Target, a bacterial FCP1 homology domain-containing protein (possibly a single domain of it): MNKSTKKCIVSSLNKTWIFDLDGTVVKHNGHKIDGHDTLLMGAKEFFSDLPDGDMIVFITSRSLEYKAETEQFLTEAGIRFDAVLYGAPYGERILVNDTKPSGLPTAIAVNTVRDVFISEEFVVDEKL

Starting design, a 64-residue minibinder: MLIISIDFLMEKRDQYLDSVSEEFLESNISDNASVDIPVGDGVYLSVRISQLRRLLRERRRRRR

Co-folded model of the target and the binder:
Amino acid sequence: MNKSTKKCIVSSLNKTWIFDLDGTVVKHNGHKIDGHDTLLMGAKEFFSDLPDGDMIVFITSRSLEYKAETEQFLTEAGIRFDAVLYGAPYGERILVNDTKPSGLPTAIAVNTVRDVFISEEFVVDEKL
Amino acid sequence: MLIISIDFLMEKRDQYLDSVSEEFLESNISDNASVDIPVGDGVYLSVRISQLRRLLRERRRRRR
């Protein structure tokens, strides 16, 4: 049984959530293959549960010409977001942050299985 | 080569907010609309009007 839920311990500070779209939040390339996007199971609930003060940014290799249909879909699906970076290169997305003086890590990266929404839990520890 | 960090993107957003007319943000444009900020080499940061409005309100509160 290799699907135990991983827990990431985080502070109570407002966070910046950075998500890829294709294969991570929506079915990979559904807009090209199926002619429409499909939200992955669990995505709506996850984003709905985020505190209003958390920032939500999507990063996608979709070019800006897909902006209207992408953001219309996300809005109609009930997904709150603050910004989208369009035209990102296809290679790795690498996040670099400094560790807080307390030792709290501030760069968290998750690789999901394509077309399976993130299963990791983020648990607030108020003392961080 | 274009080097993009979160700080760079937020700085670009903030520069846009400094330059945009407050009357535009207070107009009837939908919160669900967004503005496209070029960040180089065919890459764009598209920012929701709702976020810009929130930031403008925060700036106005701090000025008082």

The site centres on the target strand from A83 to Y86, which pairs with the binder's second strand through backbone hydrogen bonds. Target L64 and the helix carrying K67, E71 and T75 meet side chains from the binder's strands, while target I18, M55 and L85 lie against its first helix. All structures and outcomes here are computed predictions, and none has been tested experimentally. Each variant is a binder mutation made on the running best, initially the starting design.

The first variant is S34E, in the binder's first strand, where serine hydrogen bonds to target K67 and E71. Introducing S34E is predicted to lower binding sharply. The binder can no longer be placed reliably, perhaps because glutamate is too long for the spot and brings a negative charge toward E71.

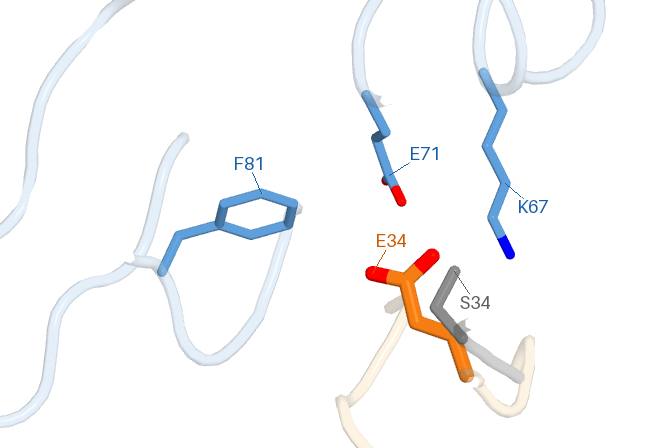
S34E beside target K67, E71 and F81, with the old side chain gray, the new one orange and target residues blue. These views use one predicted model apiece and draw its polar contacts as dashes; the description keeps to bonds found in a majority of the models.

V39P changes a first-strand valine that only grazes target L85. If it is introduced, the predicted verdict for binding is impairment. No dependable bound arrangement emerges. Proline lacks a backbone NH and restricts the chain's shape, so it may distort the strand.

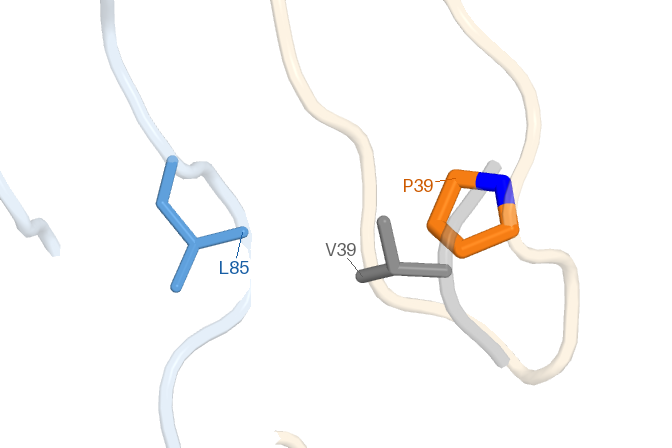
V39P with target L85.

S46M sits in the second strand, where serine hydrogen bonds to target E71, rests against Y86 and pairs its backbone with V84. For predicted binding, S46M is very harmful. The binder's placement becomes uncertain, probably because methionine loses the bond to E71 and crowds the paired strands.

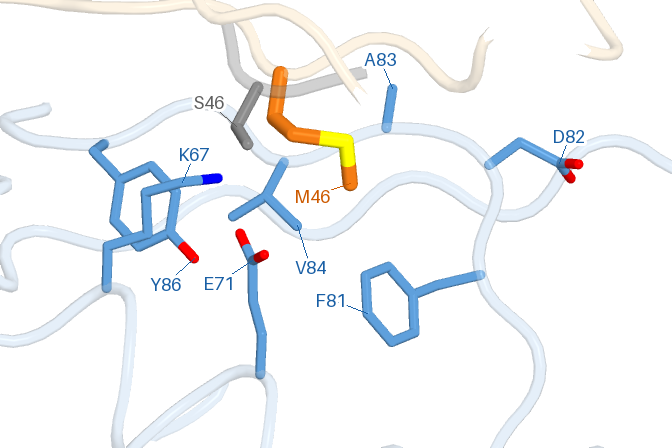
S46M among target residues including E71, V84 and Y86.

G42Y replaces a loop glycine that lightly brushes target Y86 and G87. Incorporating it is expected to boost affinity, and this variant becomes the running best. Tyrosine makes the same faint contacts, so they do not explain the gain.

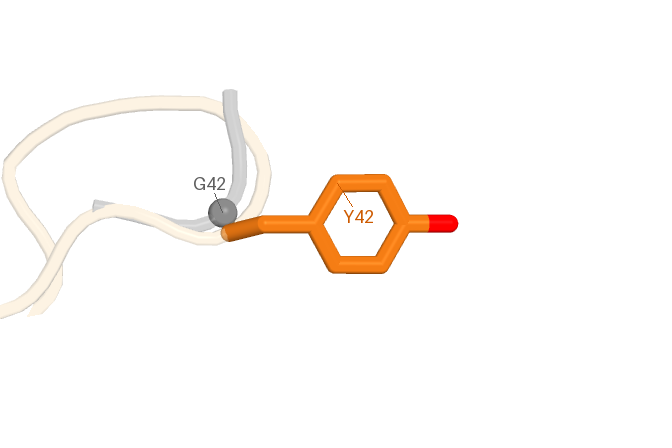
G42Y, with no target residue near enough to draw.

V43Y alters a second-strand valine lying against target L85 and G87. Introducing it lowers modelled binding greatly. Tyrosine touches target G87 and P89 but leaves L85, while binder L45 gains contact with target A83. The new contacts apparently cannot replace the fit of a compact side chain against L85.

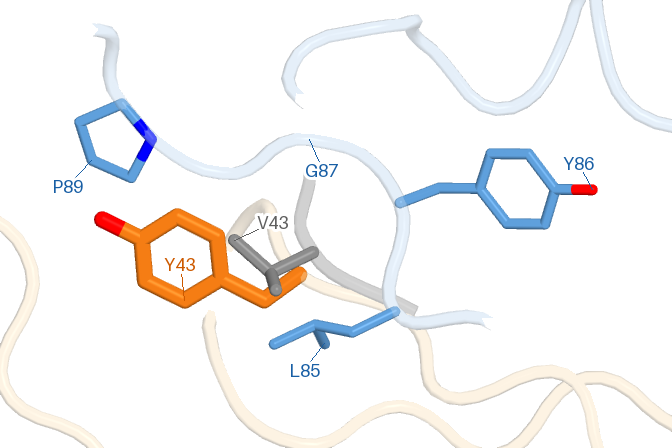
V43Y with target L85, Y86, G87 and P89.

Q51H is in the third helix, where glutamine leans on target D82. With histidine here, the computed verdict for binding is improvement, and Q51H joins G42Y in the running best. The ring keeps the D82 contact and also reaches target M55, plausibly covering more of that hydrophobic side chain.

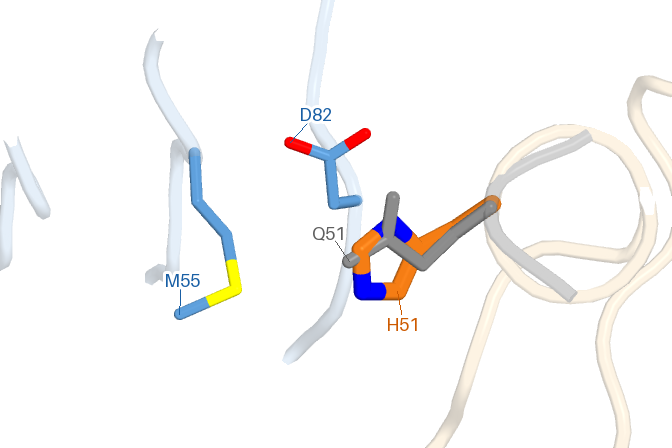
Q51H with target M55 and D82.

S34D returns to the serine that bonds to target K67 and E71. For predicted binding, S34D is harmful. Aspartate lies against K67 and forms a salt bridge with it, but the original hydrogen bonds are gone and its charge sits near E71. Those costs seem to outweigh the bridge.

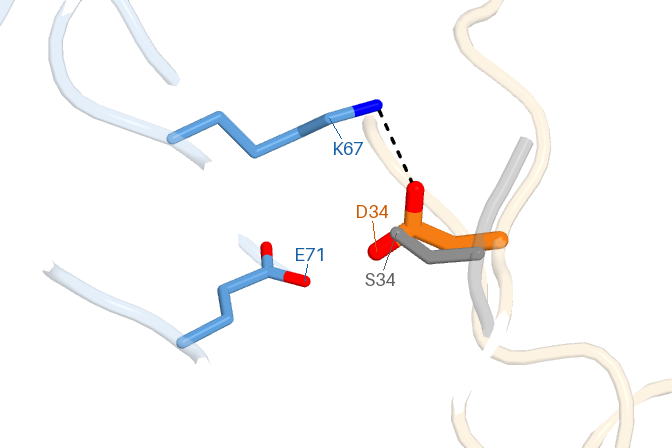
S34D with target K67 and E71.

V47D changes a second-strand valine in marginal contact with target D82 and A83. Incorporating it is expected to reduce affinity severely, and no reliable complex is found. Side chains alternate sides along a strand, so this one probably shares a hydrophobic face with binder V43 and L45, where burying a charge would be costly.

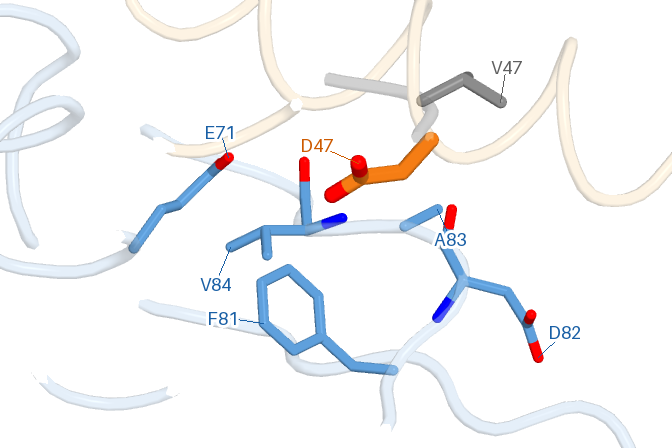
V47D laid onto the earlier design's pose, near target F81, D82, A83 and V84.

S34I puts isoleucine in place of the serine linking target K67 and E71. Introducing it is predicted to lower binding steeply. The binder's position is left in doubt. A branched hydrocarbon cannot supply the hydroxyl's hydrogen bonds and probably fits poorly beside two charged residues.

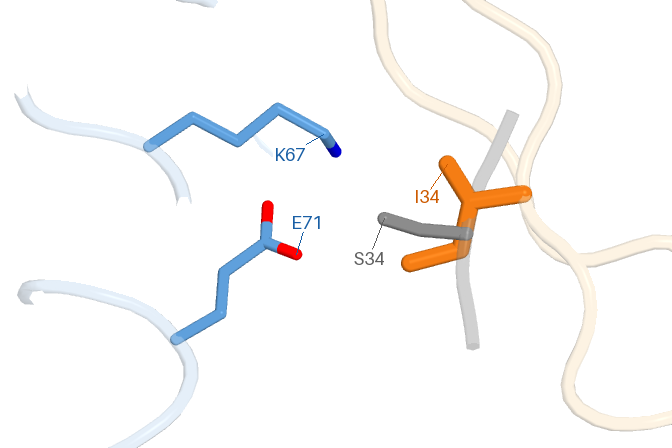
S34I with target K67 and E71.

Y44D replaces the second-strand tyrosine that contacts target L64 and pairs its backbone with Y86. If it is introduced, the predicted verdict for binding is severe impairment. No trustworthy placement results. Aspartate is a poor partner for leucine and a poor strand former, and either could undermine the pairing.

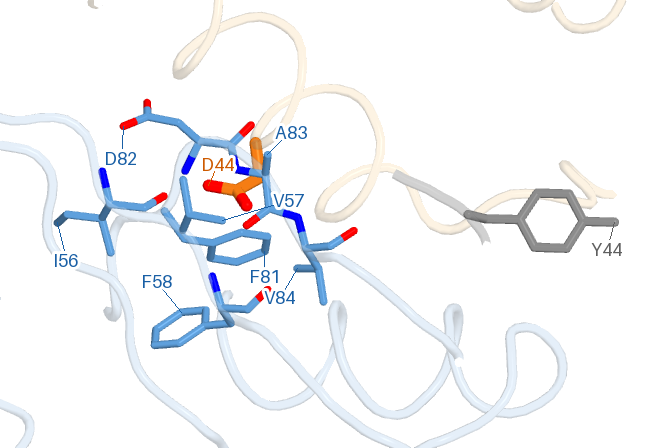
Y44D laid onto the earlier design's pose, with target residues including V57, F81 and V84.

S46I revisits the serine that meets target E71, V84 and Y86. For modelled binding, S46I is strongly harmful, and the bound arrangement is unresolved. Isoleucine generally suits strands, so the likelier problem is its bulk or the missing hydroxyl.

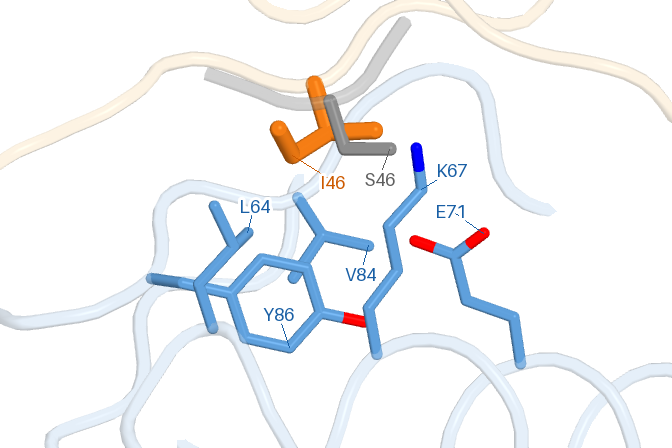
S46I with target L64, K67, E71, V84 and Y86.

S46L tries leucine at the same serine, beside target E71 and Y86. Incorporating it is expected to reduce affinity greatly. Again the binder finds no convincing position. Methionine, isoleucine and leucine differ in shape yet fare alike, which suggests a need for something small, polar or both.

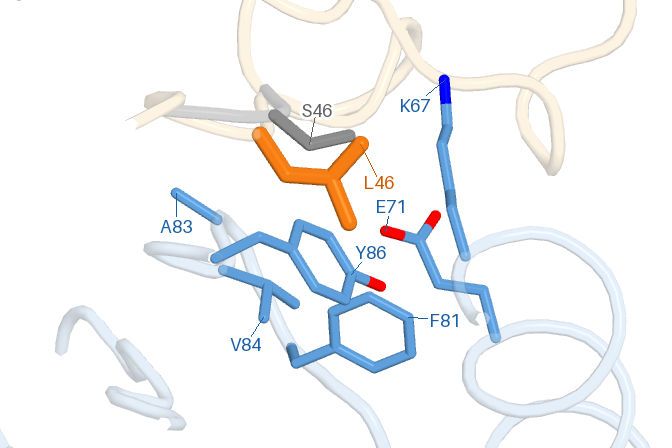
S46L laid onto the earlier design's pose, with target residues including E71, V84 and Y86.

I6F is in the first helix, where isoleucine touches target I18. Introducing I6F is predicted to raise binding, and it is carried forward with G42Y and Q51H. Phenylalanine keeps I18 and extends to target T16, M55 and V57. The broad ring appears to cover this largely hydrophobic surface more fully.

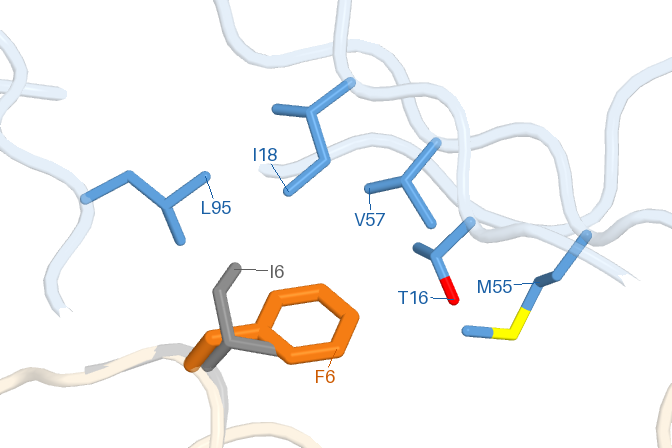
I6F with target T16, I18, M55, V57 and L95.

Y44V puts valine in place of the tyrosine against target L64 and Y86. If it is introduced, the computed verdict for binding is essentially no change, so the running best keeps tyrosine. Valine retains the L64 contact and the backbone pairing with Y86, although binder S34 loses its backbone hydrogen bond to target K67 and binder D36 leaves L64. Set beside Y44D, this suggests that a strand-friendly side chain with hydrophobic surface is enough.

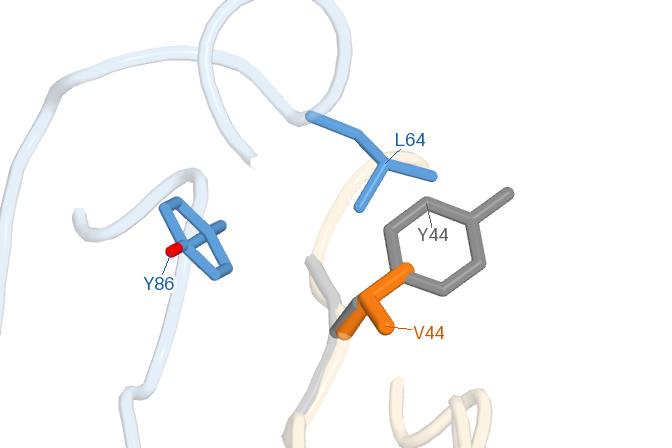
Y44V with target L64 and Y86.

R53K changes a third-helix arginine with no lasting target contact. For predicted binding, R53K is harmful. Lysine makes no steady contact either, but binder R54 now lies near the similarly charged target R80. That repulsion may contribute, though the link is indirect.

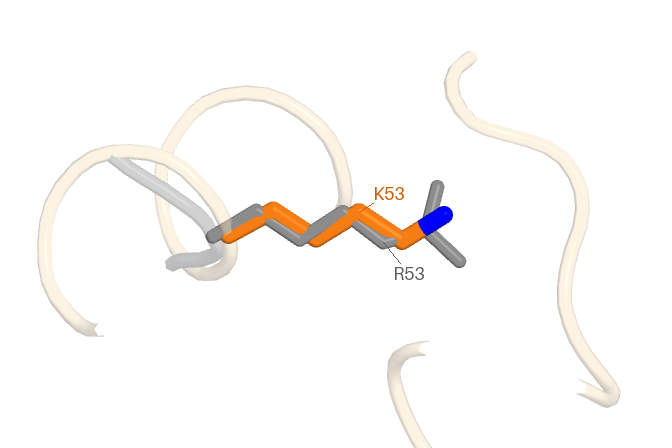
R53K, with no target residue near enough to draw.

V35L enlarges a first-strand valine that just brushes target K67. Incorporating it is not expected to alter affinity appreciably, and it is not kept. Leucine touches K67 just as lightly, so the extra carbon seems to add little to the interface.

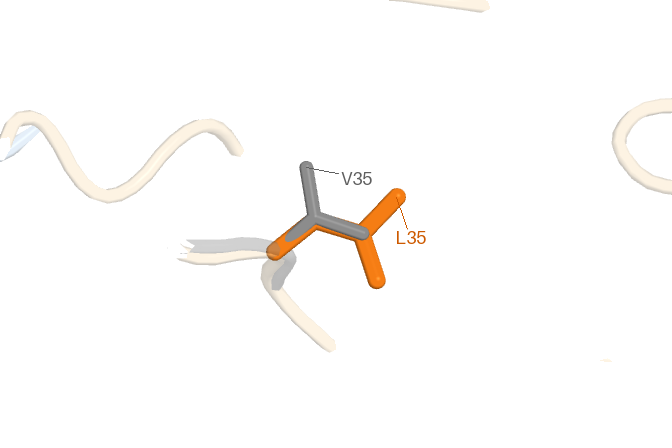
V35L, with no target residue within drawing range.

D36E lengthens a first-strand aspartate that lies against target L64 and K67 and forms a salt bridge with the lysine. Introducing it leaves predicted binding about the same, and the running best is unchanged. Glutamate preserves these interactions, and binder N32 gains contact with target T75. Either acid can apparently reach K67.

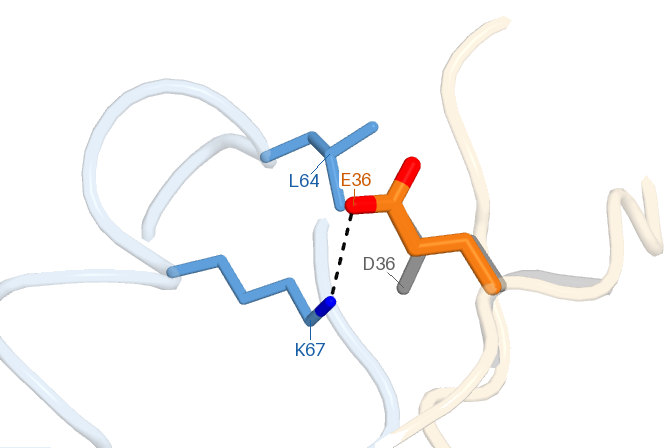
D36E with target L64 and K67.

The best design overall carries I6F, G42Y and Q51H. It is predicted to bind far better than the starting design, and its interface is modelled with confidence.

Final design: MLIISFDFLMEKRDQYLDSVSEEFLESNISDNASVDIPVGDYVYLSVRISHLRRLLRERRRRRR

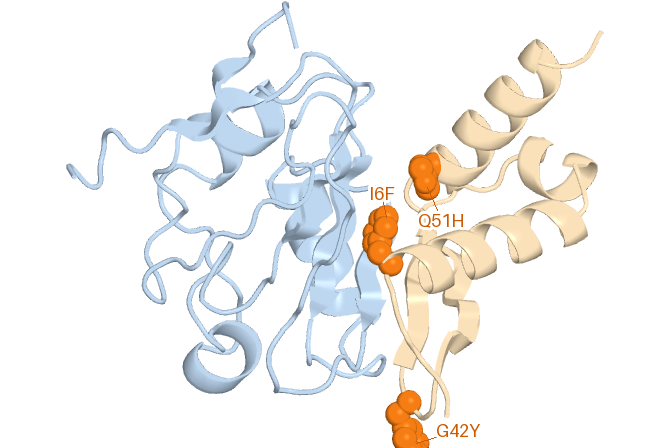
The final complex, with the target pale blue, the binder pale orange and the side chains changed by I6F, G42Y and Q51H as orange spheres.

The predictions favor a binder whose second strand pairs with the target backbone, joining binder positions 44, 46 and 48 to target Y86, V84 and D82. Near target K67 and E71 they favor small, hydrogen-bonding serines at binder 34 and 46, and accept either acid at 36. Binder R48, never varied, reaches target E71, T75 and F81 in the final design, and binder R54 forms a salt bridge with target D82.

For hydrophobic contact, they favor phenylalanine at binder 6 over target I18, M55 and V57, histidine at binder 51 against target M55 and D82, and compact valine at binder 43 on target L85. The unvaried binder L9, M10 and L45 complete this packing. Tyrosine or valine serves at binder 44, while tyrosine at 42 and arginine at 53 are preferred for reasons their own contacts leave unclear. In the binder, the predictions argue against acids or isoleucine at 34, larger hydrophobic residues at 46, tyrosine at 43, aspartate at 44 or 47, and proline at 39.